# Side-chain replacements in a nanobody against a Sel1 repeat protein

The target was a Sel1 repeat family protein from a Hyphomicrobiales bacterium, possibly a single domain of it. The site lay mostly on helices, with a few loop residues, and mixed aromatic and aliphatic side chains with polar and charged ones.

Target sequence: MHNLAVGASARDDGKADYALASKWYQEAASYGLADSQFNLGILSEHGLGVPTNLAEAYKWFALAAKNGDQEAAKRRELVKLEARSYRACRGRRGRQGLEG

Starting nanobody (VHH): QVQLQESGGGLVQAGGSLRLSCAASGNTDSILLTGWYRQAPGKEREFVASILINGRIYYADSVKGRFTISRDNAKNTVYLQMNSLKPEDTAVYYCAVLVMKGDPGYRARYYWGQGTQVTVSS

This is the structural model for those sequences.
Amino acid sequence: MHNLAVGASARDDGKADYALASKWYQEAASYGLADSQFNLGILSEHGLGVPTNLAEAYKWFALAAKNGDQEAAKRRELVKLEARSYRACRGRRGRQGLEG
Amino acid sequence: QVQLQESGGGLVQAGGSLRLSCAASGNTDSILLTGWYRQAPGKEREFVASILINGRIYYADSVKGRFTISRDNAKNTVYLQMNSLKPEDTAVYYCAVLVMKGDPGYRARYYWGQGTQVTVSS
């Protein structure tokens, strides 16, 4: 029985399932469950069911890593580099003539 | 459980091309994305390219315009076409898939291939 199991039939549709999954993961993450924090990081990184937000993904991976999740620590570092590159391309410097 | 088999690595001269393949087998349900990473001696593993289940594609800045990722769903295989190779592309290339299921206690998991060596000589 999956009391928090996502009604996400998670096949190839990729939309409704992840929005619902995000809701369930956010509830579990609020209780400090590192696996759910990791999952939210993944959803935020790739814009699945939530808007793409690399800073948010970094935050969730950092929380999961703080709770002992070594894979989240590795993912945090990967996203950290990605987030800096994304900011430089889209950021405030780009509005003045730097083509993002 | 998902098993990944990379192939297509080898030795190539600078400016040359290689095509890597990553074939997935086993329980391939719920694969959310397939990605390529690489690790050069003495360096941390770094992202190269990924393709999501919805078709979105991402590349690392260092490979944009030179590498192309593609997917053949019928064969559960993802390819990385690497053109205009440079010596700094020398690394072990790893295929990885991200699997996500909806169970409340289920954690998204990366499954990794064994890696295939790419060596670009100057």

All structures and outcomes here were computed from models of the binding interface, and none was measured. Each variant was compared with the parent sequence, meaning the best design at that point.

## M100S

In the binder's CDR3, M100 rested against target N39 and L43. The predicted binding outlook for M100S was likely negative. The serine variant could not be placed reliably, so its contacts were unknown. A short polar side chain probably could not supply methionine's nonpolar packing.

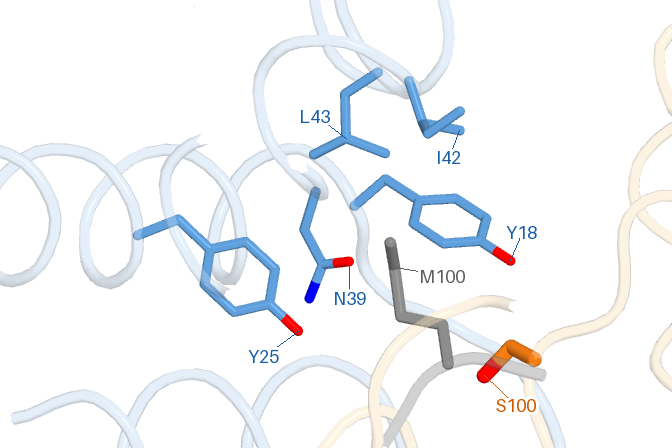
M100S near target N39 and L43, with the old side chain in gray, the new one in orange and target residues in blue. Here and below, any dashes link polar atoms that lie close in one sampled model; the discussion ignores those that don't recur across predictions.

## R107P

Binder R107, in CDR3, lay against target D35, F38 and E71 and formed salt bridges with D35 and D69. Predicted affinity for the R107P variant went down. No dependable model of the complex emerged. Proline removed a positive charge from an acidic patch and may also have distorted the loop.

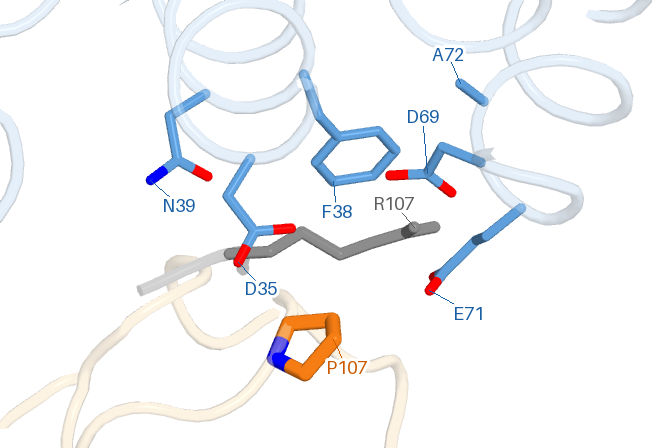
R107P with target D35, F38, D69 and E71.

## Y106D

The binder's Y106, also in CDR3, made a backbone hydrogen bond to target N39. What Y106D did to predicted binding, relative to the parent sequence, was improve it, and the replacement was carried forward.

Aspartate kept that bond while the binder shifted. Binder D103 gained a backbone hydrogen bond to target Y25 and binder P104 met target W24, although binder R107 stopped packing against target E71. Since aspartate added no contact of its own, the benefit may have come from how the loop settled.

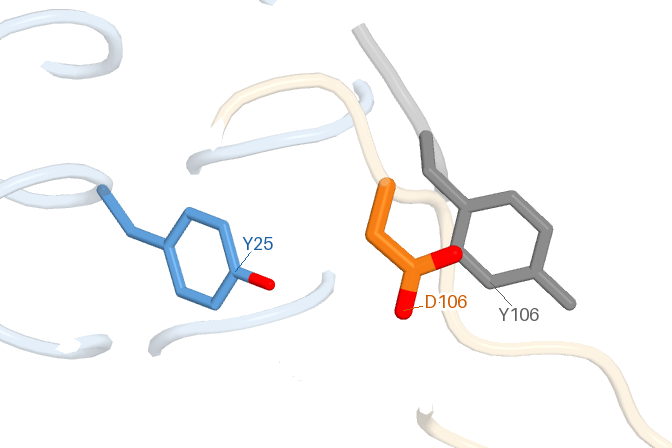
Y106D with target Y25.

## G102F

Binder G102, in CDR3, formed a backbone hydrogen bond with target Y25. For G102F, the modelled binding outlook was likely negative. The ring packed against target Y18 and A21, and binder P104 reached target N3 and V6. However, the binder moved, and its positions 102 and 103 both lost their backbone bonds to target Y25. Glycine may have allowed a loop shape worth more than the added packing.

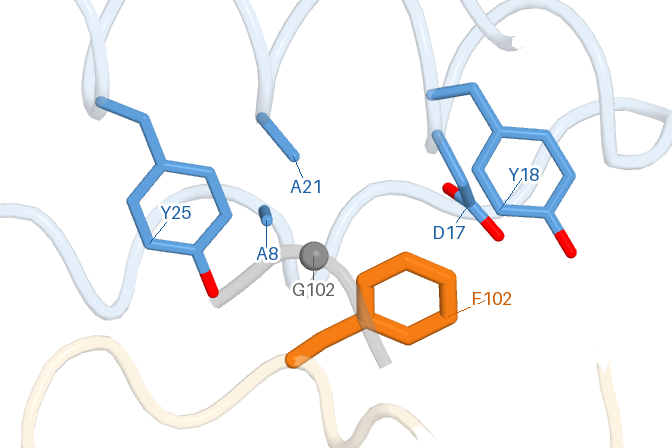
G102F with target Y18, A21 and Y25.

## R107F

In the parent sequence, R107 still touched target D35 and F38 and paired with the charges of D35 and D69. Predicted affinity for the R107F variant fell sharply, and no reliable binding arrangement was found. Together with the proline result, this suggested that the acidic patch needed a positive partner, which an aromatic ring could not provide.

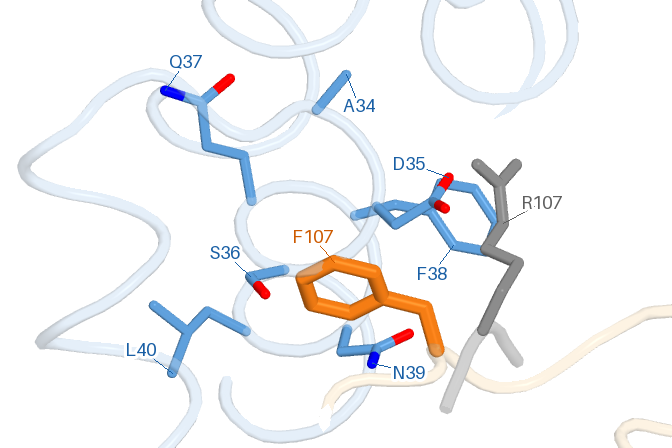
R107F laid onto the earlier design's pose, with target D35, F38 and N39.

## A108W

Binder A108, in CDR3, touched target F38 and made a backbone hydrogen bond to target N39. The expected effect of A108W was to reduce binding. Tryptophan kept the bond and spread across target S9, N39, I42 and L43. The binder shifted, gaining some contacts elsewhere, but its L32 and M100 both left target Y18. The large ring probably displaced useful packing nearby.

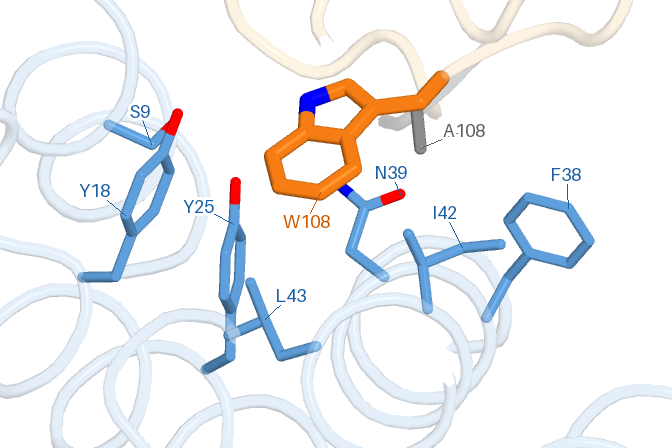
A108W with target S9, F38, N39, I42 and L43.

## Y58R

In the binder's CDR2, Y58 only grazed target E45, H46 and T52. The computed binding outlook for Y58R was strongly positive, and it joined Y106D in the parent sequence.

Arginine formed a salt bridge with target E82. As the binder resettled, its framework residues F47 and D61 met target E82 and Y86, respectively, and its R56 hydrogen-bonded to the backbone of target G47. Some packing against target H46 and I42 was lost. The long, positive side chain seemed to turn a marginal position into an anchor.

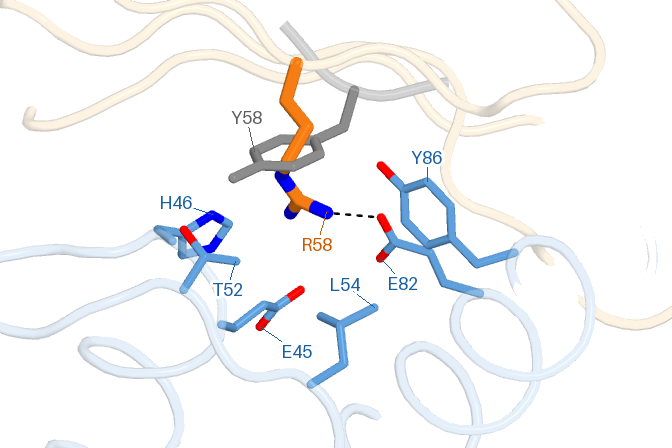
Y58R with target E45, H46, T52 and E82.

## A108L

Binder A108 now lay against both target F38 and I42, with its backbone bond to N39 intact. Predicted affinity for the A108L variant dropped steeply. Leucine kept the bond and touched target N39 and I42, but no longer F38. The binder shifted, losing hydrogen bonds from its R56 to target H46 and its M100 to target Y18. As with tryptophan, extra bulk appeared to disturb the surrounding fit.

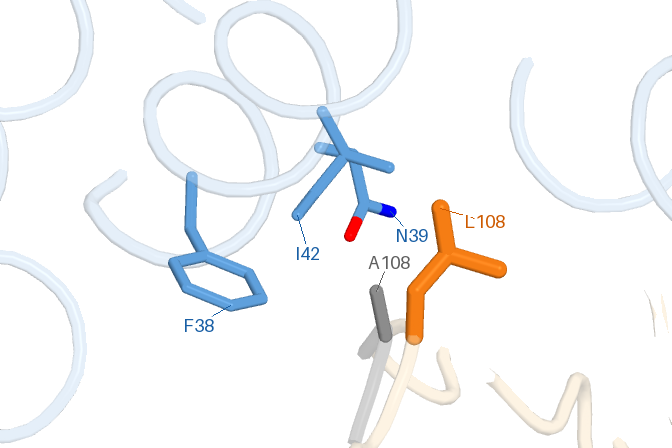
A108L with target F38, N39 and I42.

## Y110L

Binder Y110, in CDR3, packed against target I42 and R75 and hydrogen-bonded to target H46 and R75. What Y110L did to modelled binding was reduce it greatly. Leucine merely brushed target E71, and binder M100 lost its hold on target Y18. Removing both the ring and the hydroxyl probably left the position unable to span its partners.

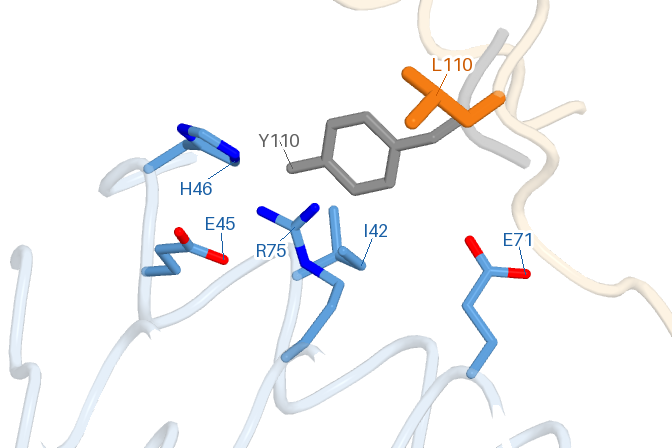
Y110L with target I42, H46, E71 and R75.

## A108W in the presence of R58

Tryptophan again replaced binder A108, this time in a parent sequence where alanine contacted target F38, N39 and I42. The predicted binding outlook was strongly negative. The ring reached target Y25, N39, I42 and L43, but the binder moved, separating its M100 from target Y18 and its L32 from target L48. Wider contact at this position again seemed to come at the neighbors' expense.

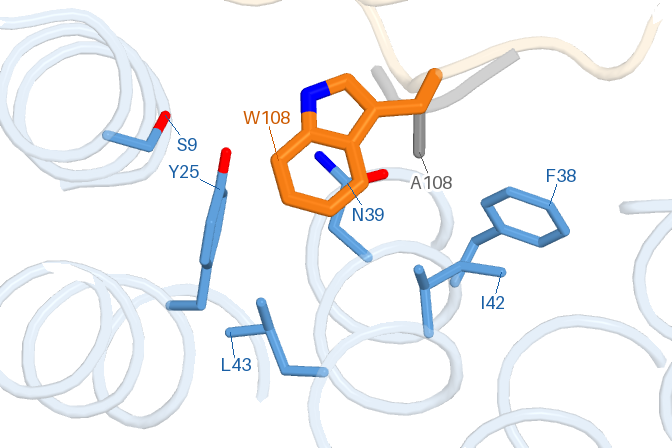
A108W with target Y25, F38, N39, I42 and L43.

## L32V

In the binder's CDR1, L32 sat against target Y18 and L48. Predicted affinity for the L32V variant stayed about the same, and leucine was retained. The shorter valine scarcely reached either target residue, which suggested that leucine's packing had contributed little.

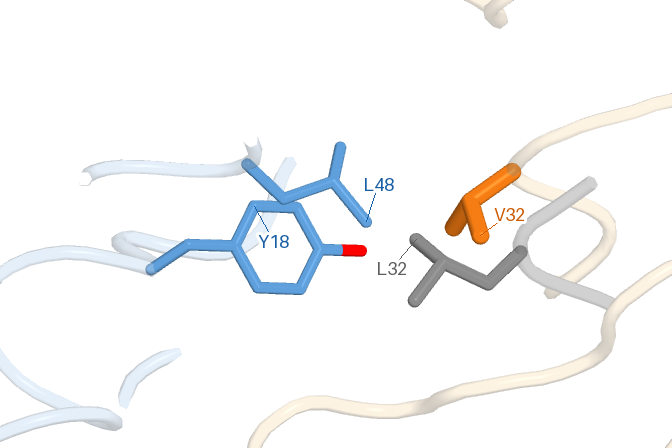
L32V with target Y18 and L48.

## D106L

Binder D106 held a backbone hydrogen bond to target N39. Relative to the parent sequence, D106L was predicted to weaken binding greatly. The bond disappeared as the binder shifted, leaving leucine in only faint contact with target H2, V6 and N39. Binder M100 also left target Y18. Aspartate had now outperformed both tyrosine and leucine, perhaps because a small, charged residue better supported the loop's shape.

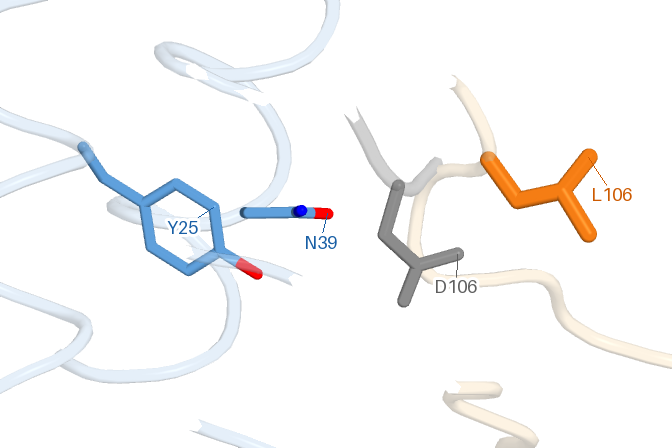
D106L with target Y25 and N39.

## Y110F

This replacement removed only the hydroxyl from binder Y110, the residue contacting target I42, H46 and R75. The computed binding outlook for Y110F was strongly negative. Phenylalanine lost the hydrogen bonds and only skimmed target E71 and R75. The hydroxyl therefore appeared to hold the ring in place as well as supplying polar contacts.

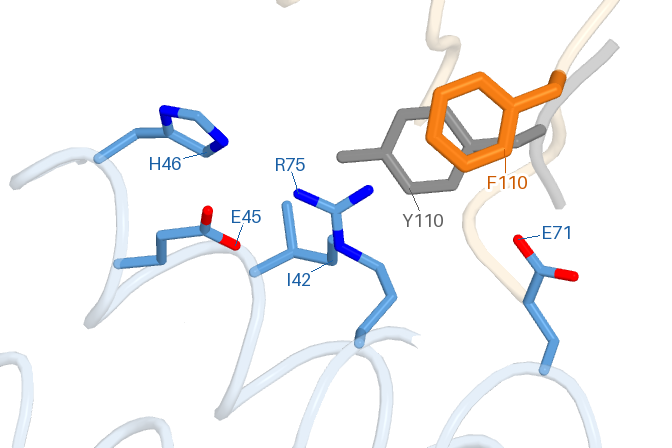
Y110F with target I42, H46, E71 and R75.

## L32F

Phenylalanine replaced binder L32, which had touched target Y18 and L48. Predicted affinity for this variant went down. The ring kept both partners and added target I42, L43 and H46. Elsewhere, binder Y37 lost target L78, while binder M100 exchanged target Y25 for I42. These mixed changes did not clearly explain the decline.

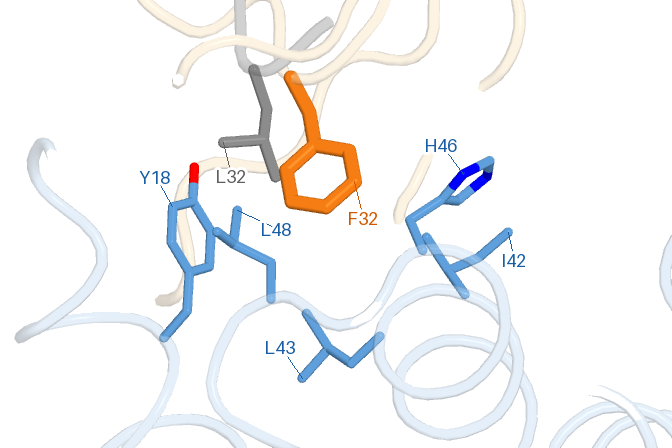
L32F with target Y18, I42, L43, H46 and L48.

## Y110W

A larger aromatic residue replaced binder Y110, the hydrogen-bonding partner of target H46 and R75. What Y110W did to expected binding was reduce it. Tryptophan bonded to target E71 instead, and the binder shifted, taking its framework Y37 away from target R75 and L78. Retaining a hydrogen-bond donor may explain why it fared less poorly than leucine or phenylalanine.

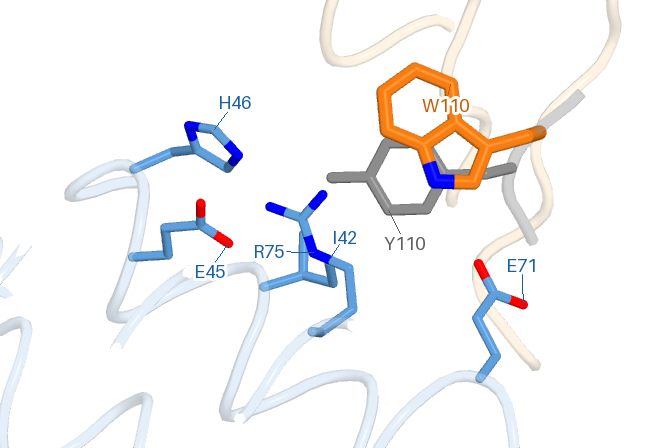
Y110W with target H46, E71 and R75.

## R58L

Binder R58 formed the salt bridge from CDR2 to target E82. The modelled binding outlook for R58L was strongly negative. Leucine hardly reached that glutamate, and the contacts that binder F47, R56 and D61 had gained with arginine were lost. This supported the idea that the charge pair steadied the surrounding interface.

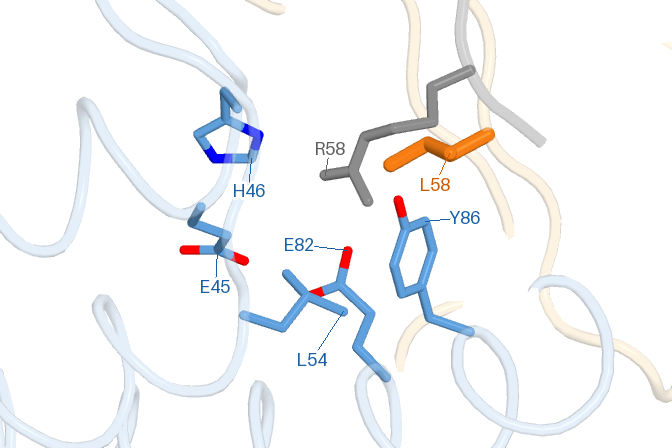
R58L with target E45, H46, E82 and Y86.

## R58N

Neutral, polar asparagine replaced binder R58, the charged partner of target E82. Predicted affinity for the R58N variant decreased. Asparagine found no consistent partner, and framework packing against target L78, E82 and Y86 was lost. The penalty was smaller than with leucine, but polarity apparently could not substitute for arginine's reach and charge.

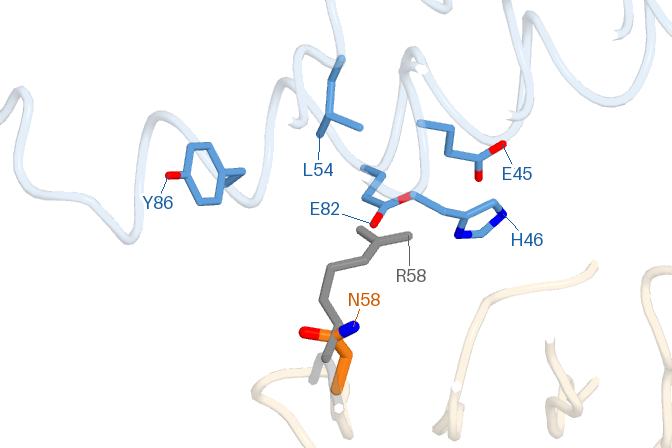
R58N with target E45, H46, E82 and Y86.

## A108H

Histidine replaced binder A108 beside target F38, N39 and I42. Relative to the parent sequence, its predicted effect was a large loss of binding. The variant had no trustworthy placement from which to read contacts. Crowding was a plausible cause, given the leucine and tryptophan results.

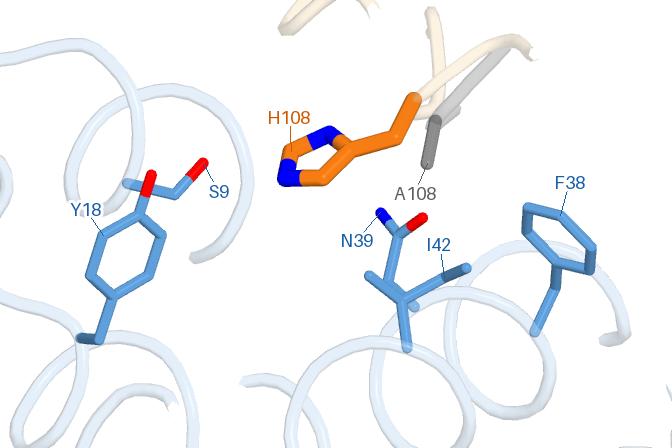
A108H with target F38, N39 and I42.

## L32E

This replacement put an acidic side chain where binder L32 met target Y18 and L48. The predicted binding outlook for L32E was likely positive, and it was kept. Glutamate preserved both contacts and added a hydrogen bond to target Y18, while binder R56 gained packing against target G47. Its carboxylate probably accepted that bond from the tyrosine hydroxyl, something the leucine, valine and phenylalanine side chains could not do.

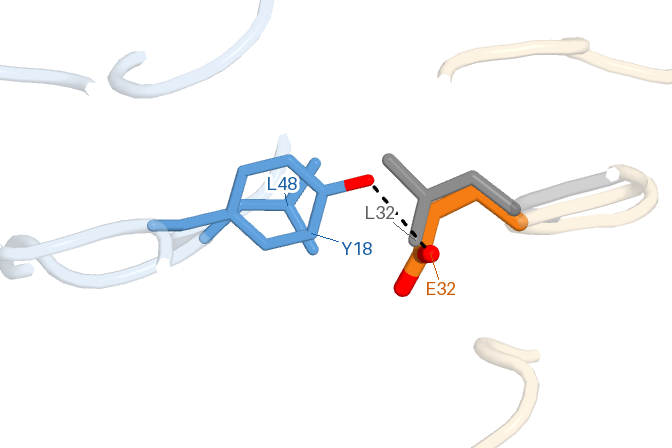
L32E with target Y18 and L48.

## L32E, Y58R and Y106D together

The best design carried L32E, Y58R and Y106D. Its predicted binding was far better than that of the starting nanobody, and its interface was modelled with confidence.

Final sequence: QVQLQESGGGLVQAGGSLRLSCAASGNTDSIELTGWYRQAPGKEREFVASILINGRIRYADSVKGRFTISRDNAKNTVYLQMNSLKPEDTAVYYCAVLVMKGDPGDRARYYWGQGTQVTVSS

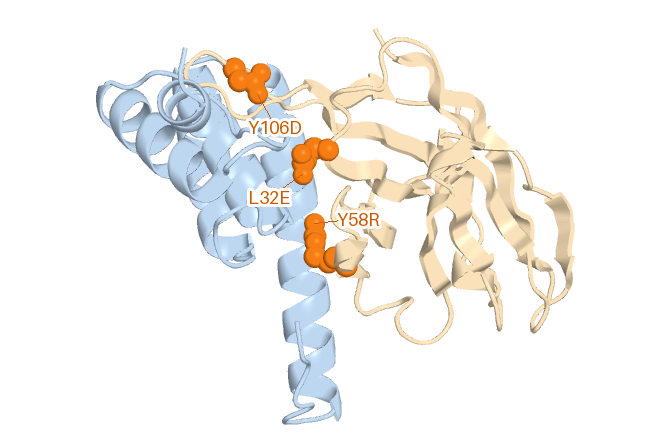
The whole final complex, with the target in pale blue, the binder in pale orange and the side chains of binder E32, R58 and D106 as orange spheres.

## What this target wanted from a binder

The predictions favored arginine at two acidic parts of the target: binder R58 at target E82, and binder R107 at target D35, D69 and E71. They favored tyrosine at binder position 110, where it packed against target I42 and hydrogen-bonded to target H46 and R75. At binder position 32, they preferred glutamate, able to pack against and hydrogen-bond to target Y18.

Elsewhere in CDR3, the models favored methionine at 100 for packing, glycine at 102, aspartate at 106 and alanine at 108. With these residues, the loop made backbone hydrogen bonds to target Y18, Y25 and N39. Binder framework residues Y37, F47 and D61 extended the interface, although none was varied.

The predictions argued against removing either arginine, losing the Y110 hydroxyl, shortening M100 to serine, placing a hydrophobic residue at 106, or adding bulk at 102 or 108. Large rings at binder positions 32, 102 and 108 touched more of the target yet lowered predicted affinity. The models instead favored well-placed charges and hydrogen bonds around a closely fitting CDR3.